Substitutions in a minibinder against a LysM domain-containing protein

The target, a LysM domain-containing protein from the Microgenomates group: MPKTYQVKTGDDLWQIAEDFYGSGYNWVSIAQENNLSNPNMIYPDQKLIIPRAAVIKPEAAEMTVFGPVIESGQYVVEKGDHLWGIAVRAYSDGYQWTTIAQANEIANPDVINPGDVLTLPRK

The starting binder, a helical protein of 89 residues: MKEDIKKLIRKALDIGMAVIQGNNEEIEKGFKELIKAMEEFVEKYPDDPSAKTVLSIFRMQYEEAKAGNPYEAIIQVFEILKEMKKKEQ

The site was rich in aromatic side chains. In the starting model, binder helix 1 lay across the target's Trp14, Trp27, Pro39 and Asn40, and helix 3 across its His82, Trp84, Tyr95 and Trp97. Helix 4 reached both regions and also met the target's Tyr25, Val65 and Phe66. All structures and outcomes here are computer predictions, and none was measured. Each design was made from, and compared with, the best one so far, called the working design.

1. Changing glutamate 79 to lysine was strongly disfavored by the calculation. In helix 4, Glu79 had hydrogen bonded to the target's Tyr25 and rested against its Val65 and Phe66. With lysine, no reliable binding mode emerged. A carboxylate can accept a hydrogen bond from a tyrosine and a lysine ammonium group cannot, which may explain the loss.

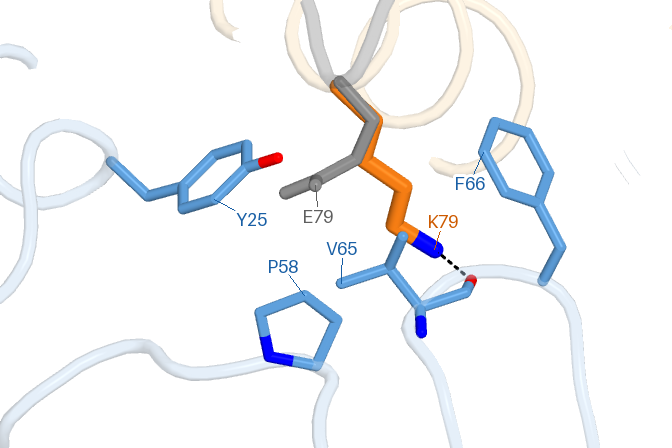
Glutamate 79 to lysine beside target Tyr25, Val65 and Phe66, with the old side chain gray, the new one orange and the target's residues blue. In every panel, a dashed line is a polar contact in that particular model; a bond that most other predictions lack is treated as absent in the text.

2. Phenylalanine 78 to glutamine, isoleucine 80 to methionine and lysine 87 to asparagine, all in helix 4, together left the prediction about level. Gln78 gave up the ring's contacts with the target's Trp14 and Tyr25, and helix 1 lost some tryptophan contact too. Met80 still lay against target Phe66 and Trp84, and Asn87 against target Tyr95. The contacts do not explain why the losses cost so little, and the starting design was kept.

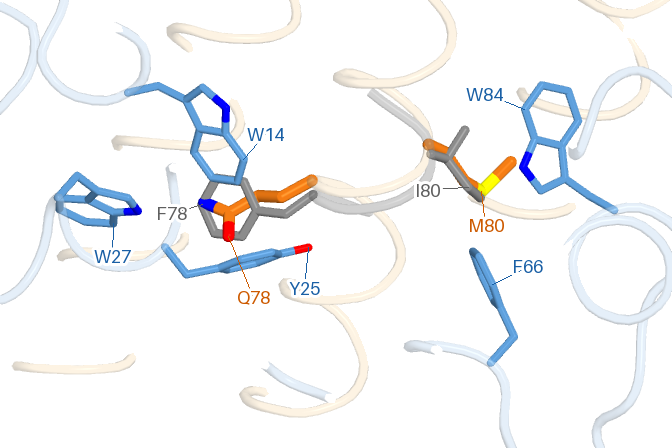
Phenylalanine 78 to glutamine and isoleucine 80 to methionine, with target Trp14, Tyr25, Phe66 and Trp84.

3. The pairing of proline 49 to glycine with isoleucine 80 to phenylalanine was disfavored, and the binder could not be placed with confidence. Pro49, in helix 3, had leaned on the target's Trp97, while Ile80 sat against its Phe66 and Trp84. Glycine removes a contact surface and loosens the backbone, and a rigid phenyl ring may be too large where flexible methionine fitted. Either could have been responsible.

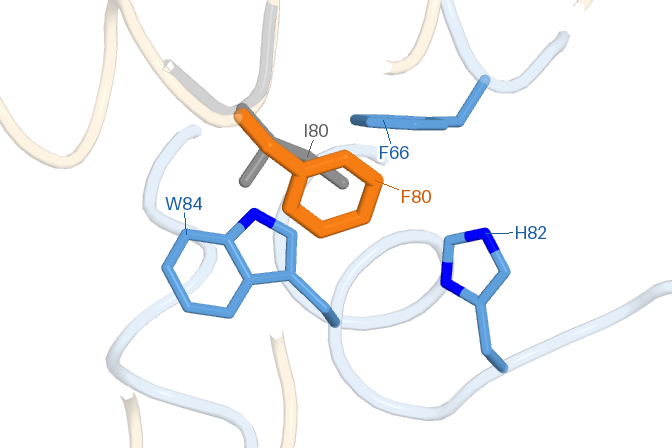
Isoleucine 80 to phenylalanine among target Phe66, His82 and Trp84.

4. Leucine 13 to valine made no appreciable difference and was not kept. The smaller side chain in helix 1 still reached the target's Trp27, Pro39 and Asn40, although binder Ile20 slipped from target Trp27 and binder Ile75 from target Pro58. A shorter hydrophobic group apparently sufficed here.

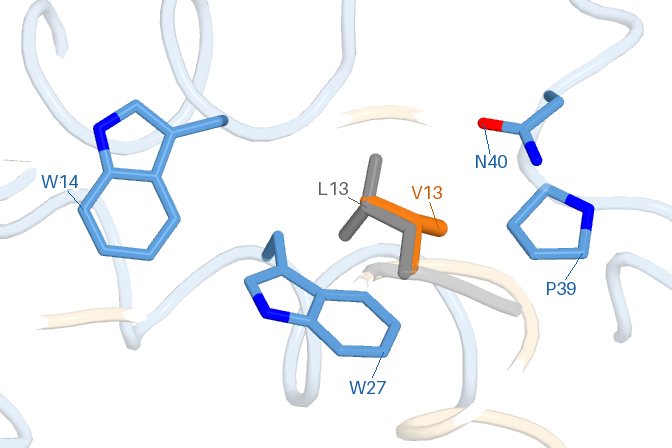
Leucine 13 to valine near target Trp27, Pro39 and Asn40.

5. The calculation disfavored serine 56 to alanine, isoleucine 57 to glutamate and methionine 60 to alanine in combination. Along helix 3, Ser56 had hydrogen bonded to the target's Asp110, Ile57 had covered its His82 and Trp84, and Met60 had also touched that histidine. No dependable complex was modelled. Putting a charge against the rings was a plausible cause, but the other substitutions also removed contacting groups.

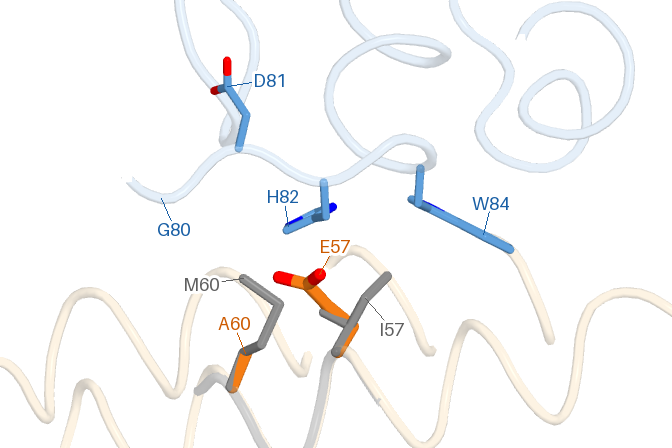
Isoleucine 57 to glutamate and methionine 60 to alanine, overlaid on the earlier design's pose, with target His82 and Trp84.

6. Glutamate 83 to glutamine was favored and gave a new working design. In helix 4, Glu83 had hydrogen bonded to the target's Trp84 and Gly94 backbone, but its charge lay close to that of target Asp93. Gln83 kept the backbone bond and still lay against Trp84, though without bonding to it. The neutral amide, nearly identical in shape, probably helped by relieving the repulsion.

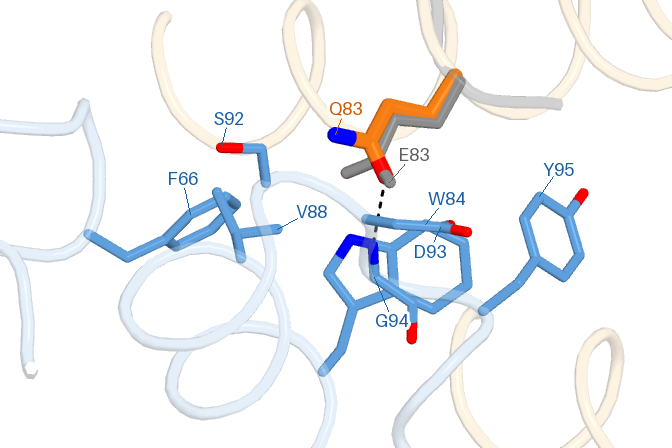
Glutamate 83 to glutamine beside target Trp84, Asp93 and Gly94.

7. Replacing lysine 6 with methionine was disfavored. In the working design, this helix 1 lysine donated a hydrogen bond to the backbone of the target's Gly10, whereas methionine merely lay against target Asp12. An amine likely suited this polar, acidic loop better than a side chain with no donor.

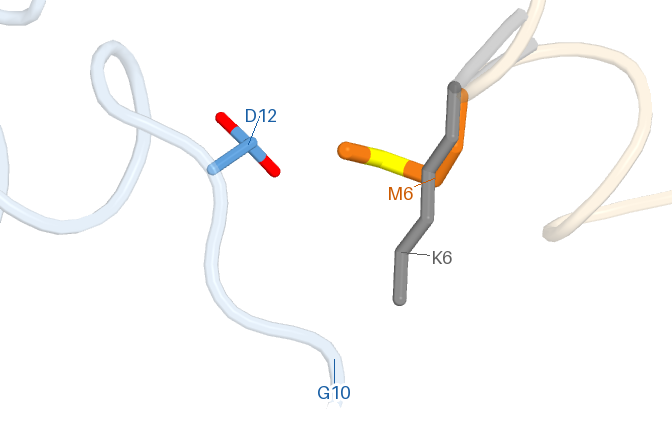
Lysine 6 to methionine near target Gly10 and Asp12.

8. Serine 50 to leucine, valine 54 to aspartate and isoleucine 75 to phenylalanine were together heavily disfavored, leaving no credible placement. In helix 3, Ser50 had touched the target's Tyr95 and hydrogen bonded to its Trp97, and Val54 had met its Trp84. Ile75, in helix 4, had fitted against target Tyr25, Pro58 and Val65. A lost hydrogen bond, a poorly placed short carboxylate or an oversized ring could each have contributed.

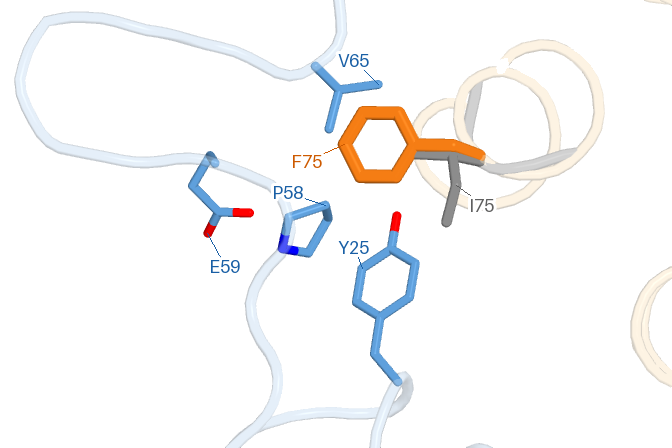
Isoleucine 75 to phenylalanine, overlaid on the earlier design's pose, with target Tyr25, Pro58 and Val65.

9. Leucine 13 to methionine with methionine 60 to glutamine came out disfavored. Met13 held the target's Trp27 and Pro39 but not its Asn40, and binder Ile20 lost touch with that same tryptophan. Gln60 exchanged contact with target His82 for a hydrogen bond to the target's Gly80 backbone. These modest shifts did not identify a cause.

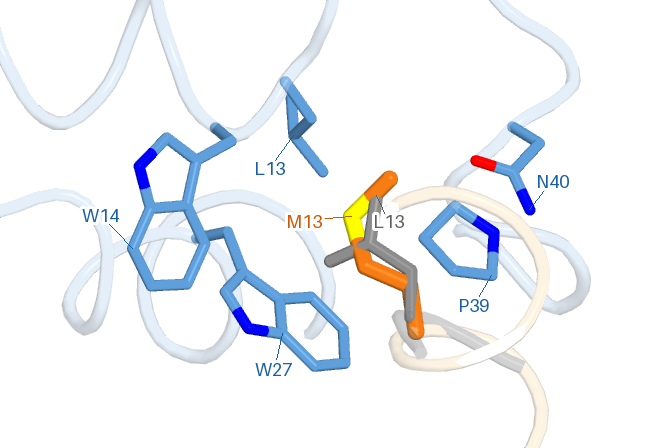
Leucine 13 to methionine with target Trp14, Trp27, Pro39 and Asn40.

10. Lysine 85 to proline was sharply disfavored by the calculation. Lys85 had formed salt bridges with the target's Asp12 and Glu18 and a hydrogen bond with its Gln15, and with proline the binder found no settled position. Proline lacks both the charge and the backbone NH that a helix needs, so it may have distorted helix 4 as well as removing those interactions.

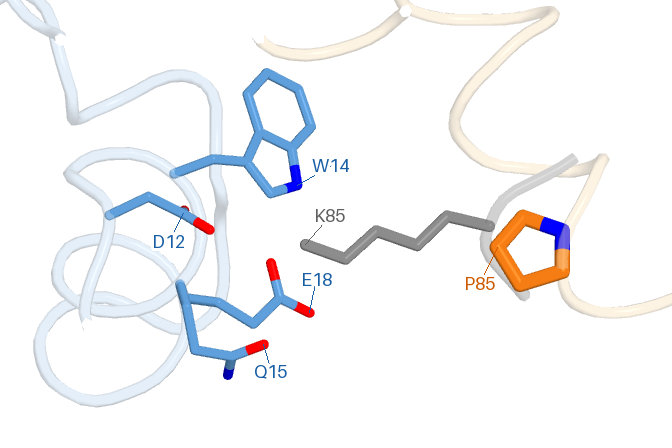
Lysine 85 to proline beside target Asp12, Gln15 and Glu18.

11. Leucine 13 to methionine, isoleucine 75 to leucine and lysine 82 to asparagine were neutral as a set and were not kept. Met13 left the target's Asn40 but added its Leu13 and Trp14. In helix 4, Asn82 and Lys85 also settled against that tryptophan, which Lys82 had only grazed. Meanwhile Leu75 drew back from target Tyr25, Pro58 and Val65, binder Ile20 left target Trp27, and binder Gln83 left target Trp84. Gains and losses may have cancelled.

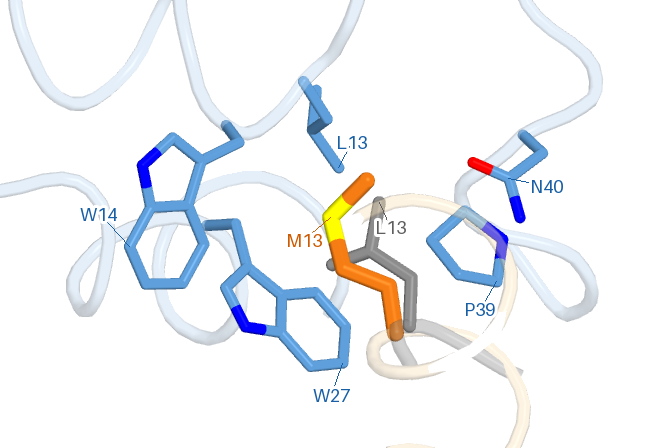
Leucine 13 to methionine among target Leu13, Trp14, Trp27 and Pro39.

12. Phenylalanine 78 to leucine, lysine 85 to phenylalanine and lysine 87 to phenylalanine were jointly disfavored, and the modelled complex became unreliable. Phe78 had nestled among the target's Trp14, Tyr25 and Trp27, and Lys87 had lain along its Tyr95. Since positions 78 and 87 had tolerated other substitutions in design 2, suspicion fell on the lost salt bridges of Lys85, though that change was not isolated.

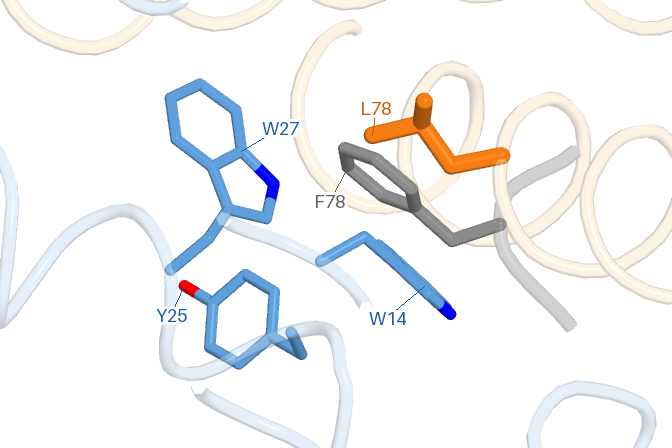
Phenylalanine 78 to leucine with target Trp14, Tyr25 and Trp27.

13. With serine 56 to glutamine, the prediction was essentially unchanged, and the working design stood. The longer side chain touched the target's Asp110 without hydrogen bonding to it, and binder Gln76 lost its bond to target His82. Neither bond appeared essential.

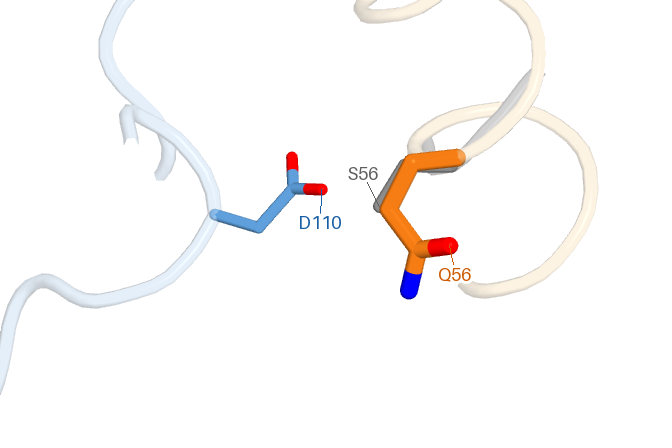
Serine 56 to glutamine next to target Asp110.

14. The combination of leucine 13 to methionine, glutamate 79 to arginine and methionine 84 to serine was strongly disfavored and yielded no trustworthy complex. Met13 had been accommodated before, and Met84 in helix 4 had only brushed the target's Tyr95. The likeliest cause was thus the loss of Glu79, which had hydrogen bonded to target Tyr25. Although target Glu59 lay nearby, a positive charge again seemed a poor replacement.

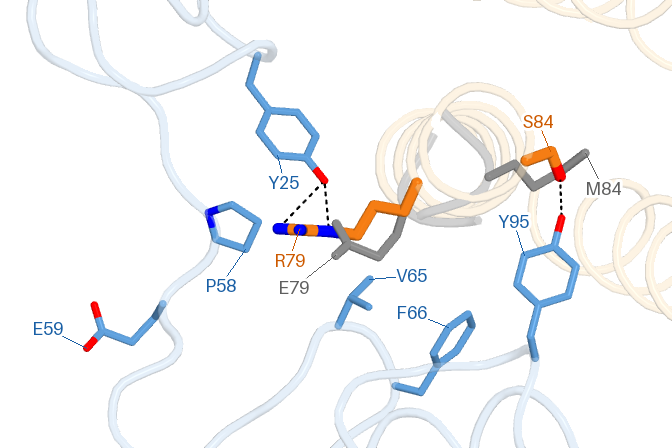
Glutamate 79 to arginine and methionine 84 to serine, with target Tyr25, Glu59, Phe66 and Tyr95.

15. Isoleucine 9 to leucine was disfavored. Both isomers, in helix 1, lay against the target's Trp14, and the new model even added contact between binder Glu79 and target Tyr25 and a hydrogen bond from binder Gln83 to the target's Ser92 backbone. The contacts offered no explanation.

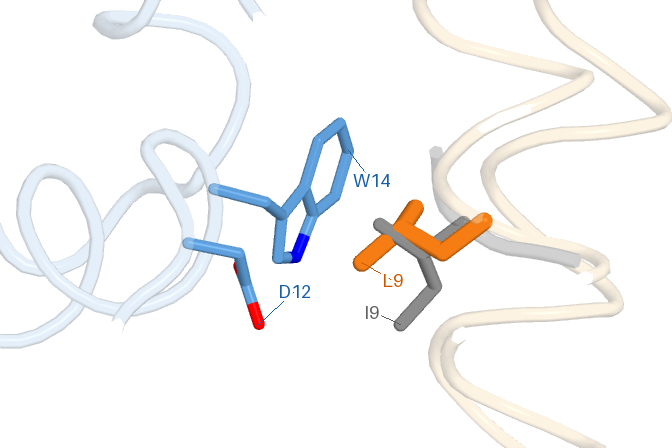
Isoleucine 9 to leucine near target Asp12 and Trp14.

16. The calculation favored arginine 10 to leucine, methionine 60 to glutamine and isoleucine 75 to leucine together, and all were carried forward. In helix 1, Leu10 preserved arginine's contact and backbone hydrogen bond with the target's Asn40, and both it and Lys6 now lay against target Asp12. Gln60 again traded target His82 for a bond to the Gly80 backbone. Leu75 kept target Tyr25 and Pro58, but lost Val65 and the backbone bond to Tyr25. Only Leu10 was new to the run, yet no design tested it alone, so the credit belonged to the set.

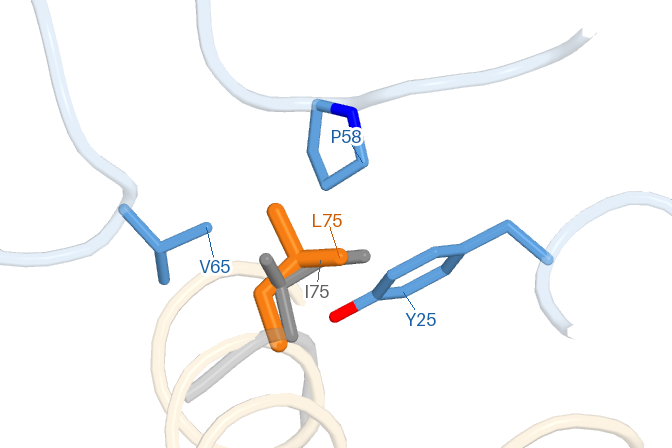
Isoleucine 75 to leucine with target Tyr25, Pro58 and Val65.

17. Serine 50 to proline plus glutamate 79 to lysine was heavily disfavored, with no convincing binding mode. The pair removed the side chains that had hydrogen bonded to the target's Trp97 and Tyr25, respectively. Lys79 alone had been similarly damaging in design 1, so the effect of the proline could not be read.

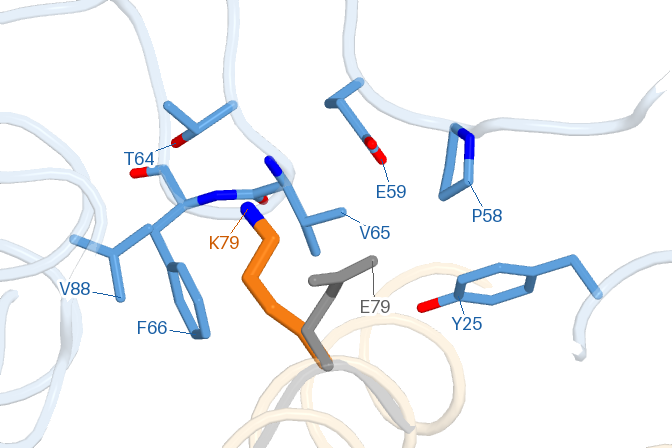
Glutamate 79 to lysine, overlaid on the earlier design's pose, with target Tyr25, Glu59, Val65 and Phe66.

18. Glutamine 21 to valine, valine 54 to glutamate and lysine 82 to alanine had no clear net effect and were set aside. Gln21 in helix 1 had only skimmed the target's Ser37, and valine made no lasting contact. Glu54 replaced nonpolar contact with target Trp84 by hydrogen bonds to it and to Tyr95, while binder Thr53 gained one to target Asp110. These may have offset the loss of the salt bridge between binder Lys82 and target Glu59.

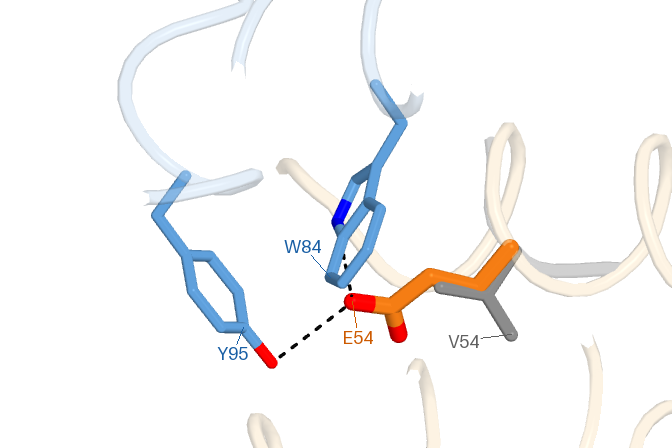
Valine 54 to glutamate beside target Trp84 and Tyr95.

19. Aspartate 14 to glutamate with serine 50 to aspartate was strongly favored, and both were kept. Glu14, in helix 1, retained the hydrogen bond to the target's Asn40. Asp50, like serine, touched target Tyr95 and hydrogen bonded to Trp97, and binder Leu13 gained contact with target Trp14. A carboxylate may accept the indole's hydrogen bond better than a hydroxyl does, and glutamate is a better helix former than aspartate. Still, the nearly unchanged contacts did not account for so large a gain, and neither substitution was tested alone.

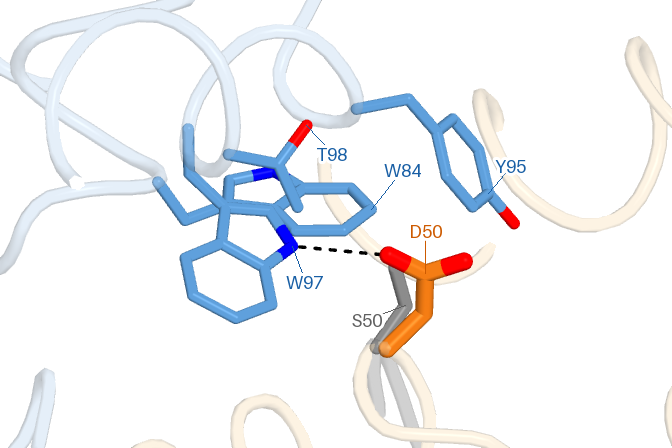
Serine 50 to aspartate with target Trp84, Tyr95 and Trp97.

Design 19 was the best overall, with a confidently modelled interface, and the calculation strongly favored it over the start. It carried Leu10, Glu14, Asp50, Gln60, Leu75 and Gln83.

Its sequence: MKEDIKKLILKALEIGMAVIQGNNEEIEKGFKELIKAMEEFVEKYPDDPDAKTVLSIFRQQYEEAKAGNPYEAILQVFEILKQMKKKEQ

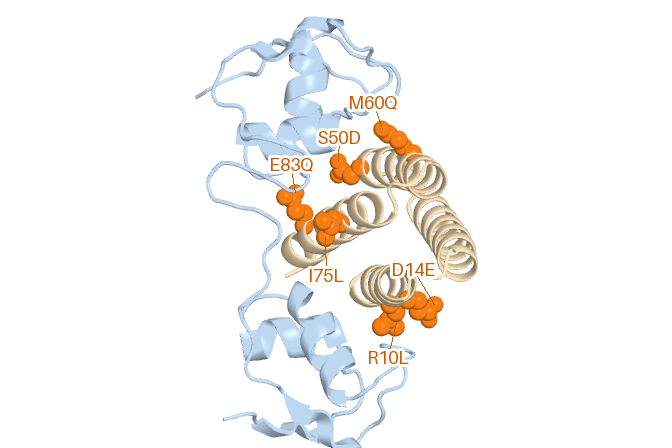
The final complex, with the target pale blue, the binder pale orange and the side chains that differ from the start as orange spheres.

The predictions favor a binder that covers this target's aromatic rings with hydrophobic side chains. In the final model, binder Ile9, Leu13, Met17, Ile20 and Phe78 covered the patch around target Trp14 and Trp27, and Leu75 met target Tyr25 and Pro58. Binder Pro49, Val54, Ile57 and Ile80 covered the stretch formed by target Phe66, His82, Trp84 and Trp97. There was some latitude at binder positions 13, 54, 78 and 80, but isoleucine was preferred to leucine at 9.

The clearest predicted preferences were polar: glutamate at binder position 79 for target Tyr25, neutral glutamine at 83 beside target Asp93, and lysines at 6 and 85 facing the acidic region from target Gly10 to Glu18. Acidic residues at binder positions 14 and 50, facing target Asn40 and Trp97, were favored as a pair, and Leu10, Gln60 and Leu75 as a set. The calculations argue against a positive charge at 79, a negative one at 83, methionine at 6 and proline at 85. Phenylalanine at 75, 80 or 85 and a charge at 57 also warrant caution, although these were seen only alongside other substitutions.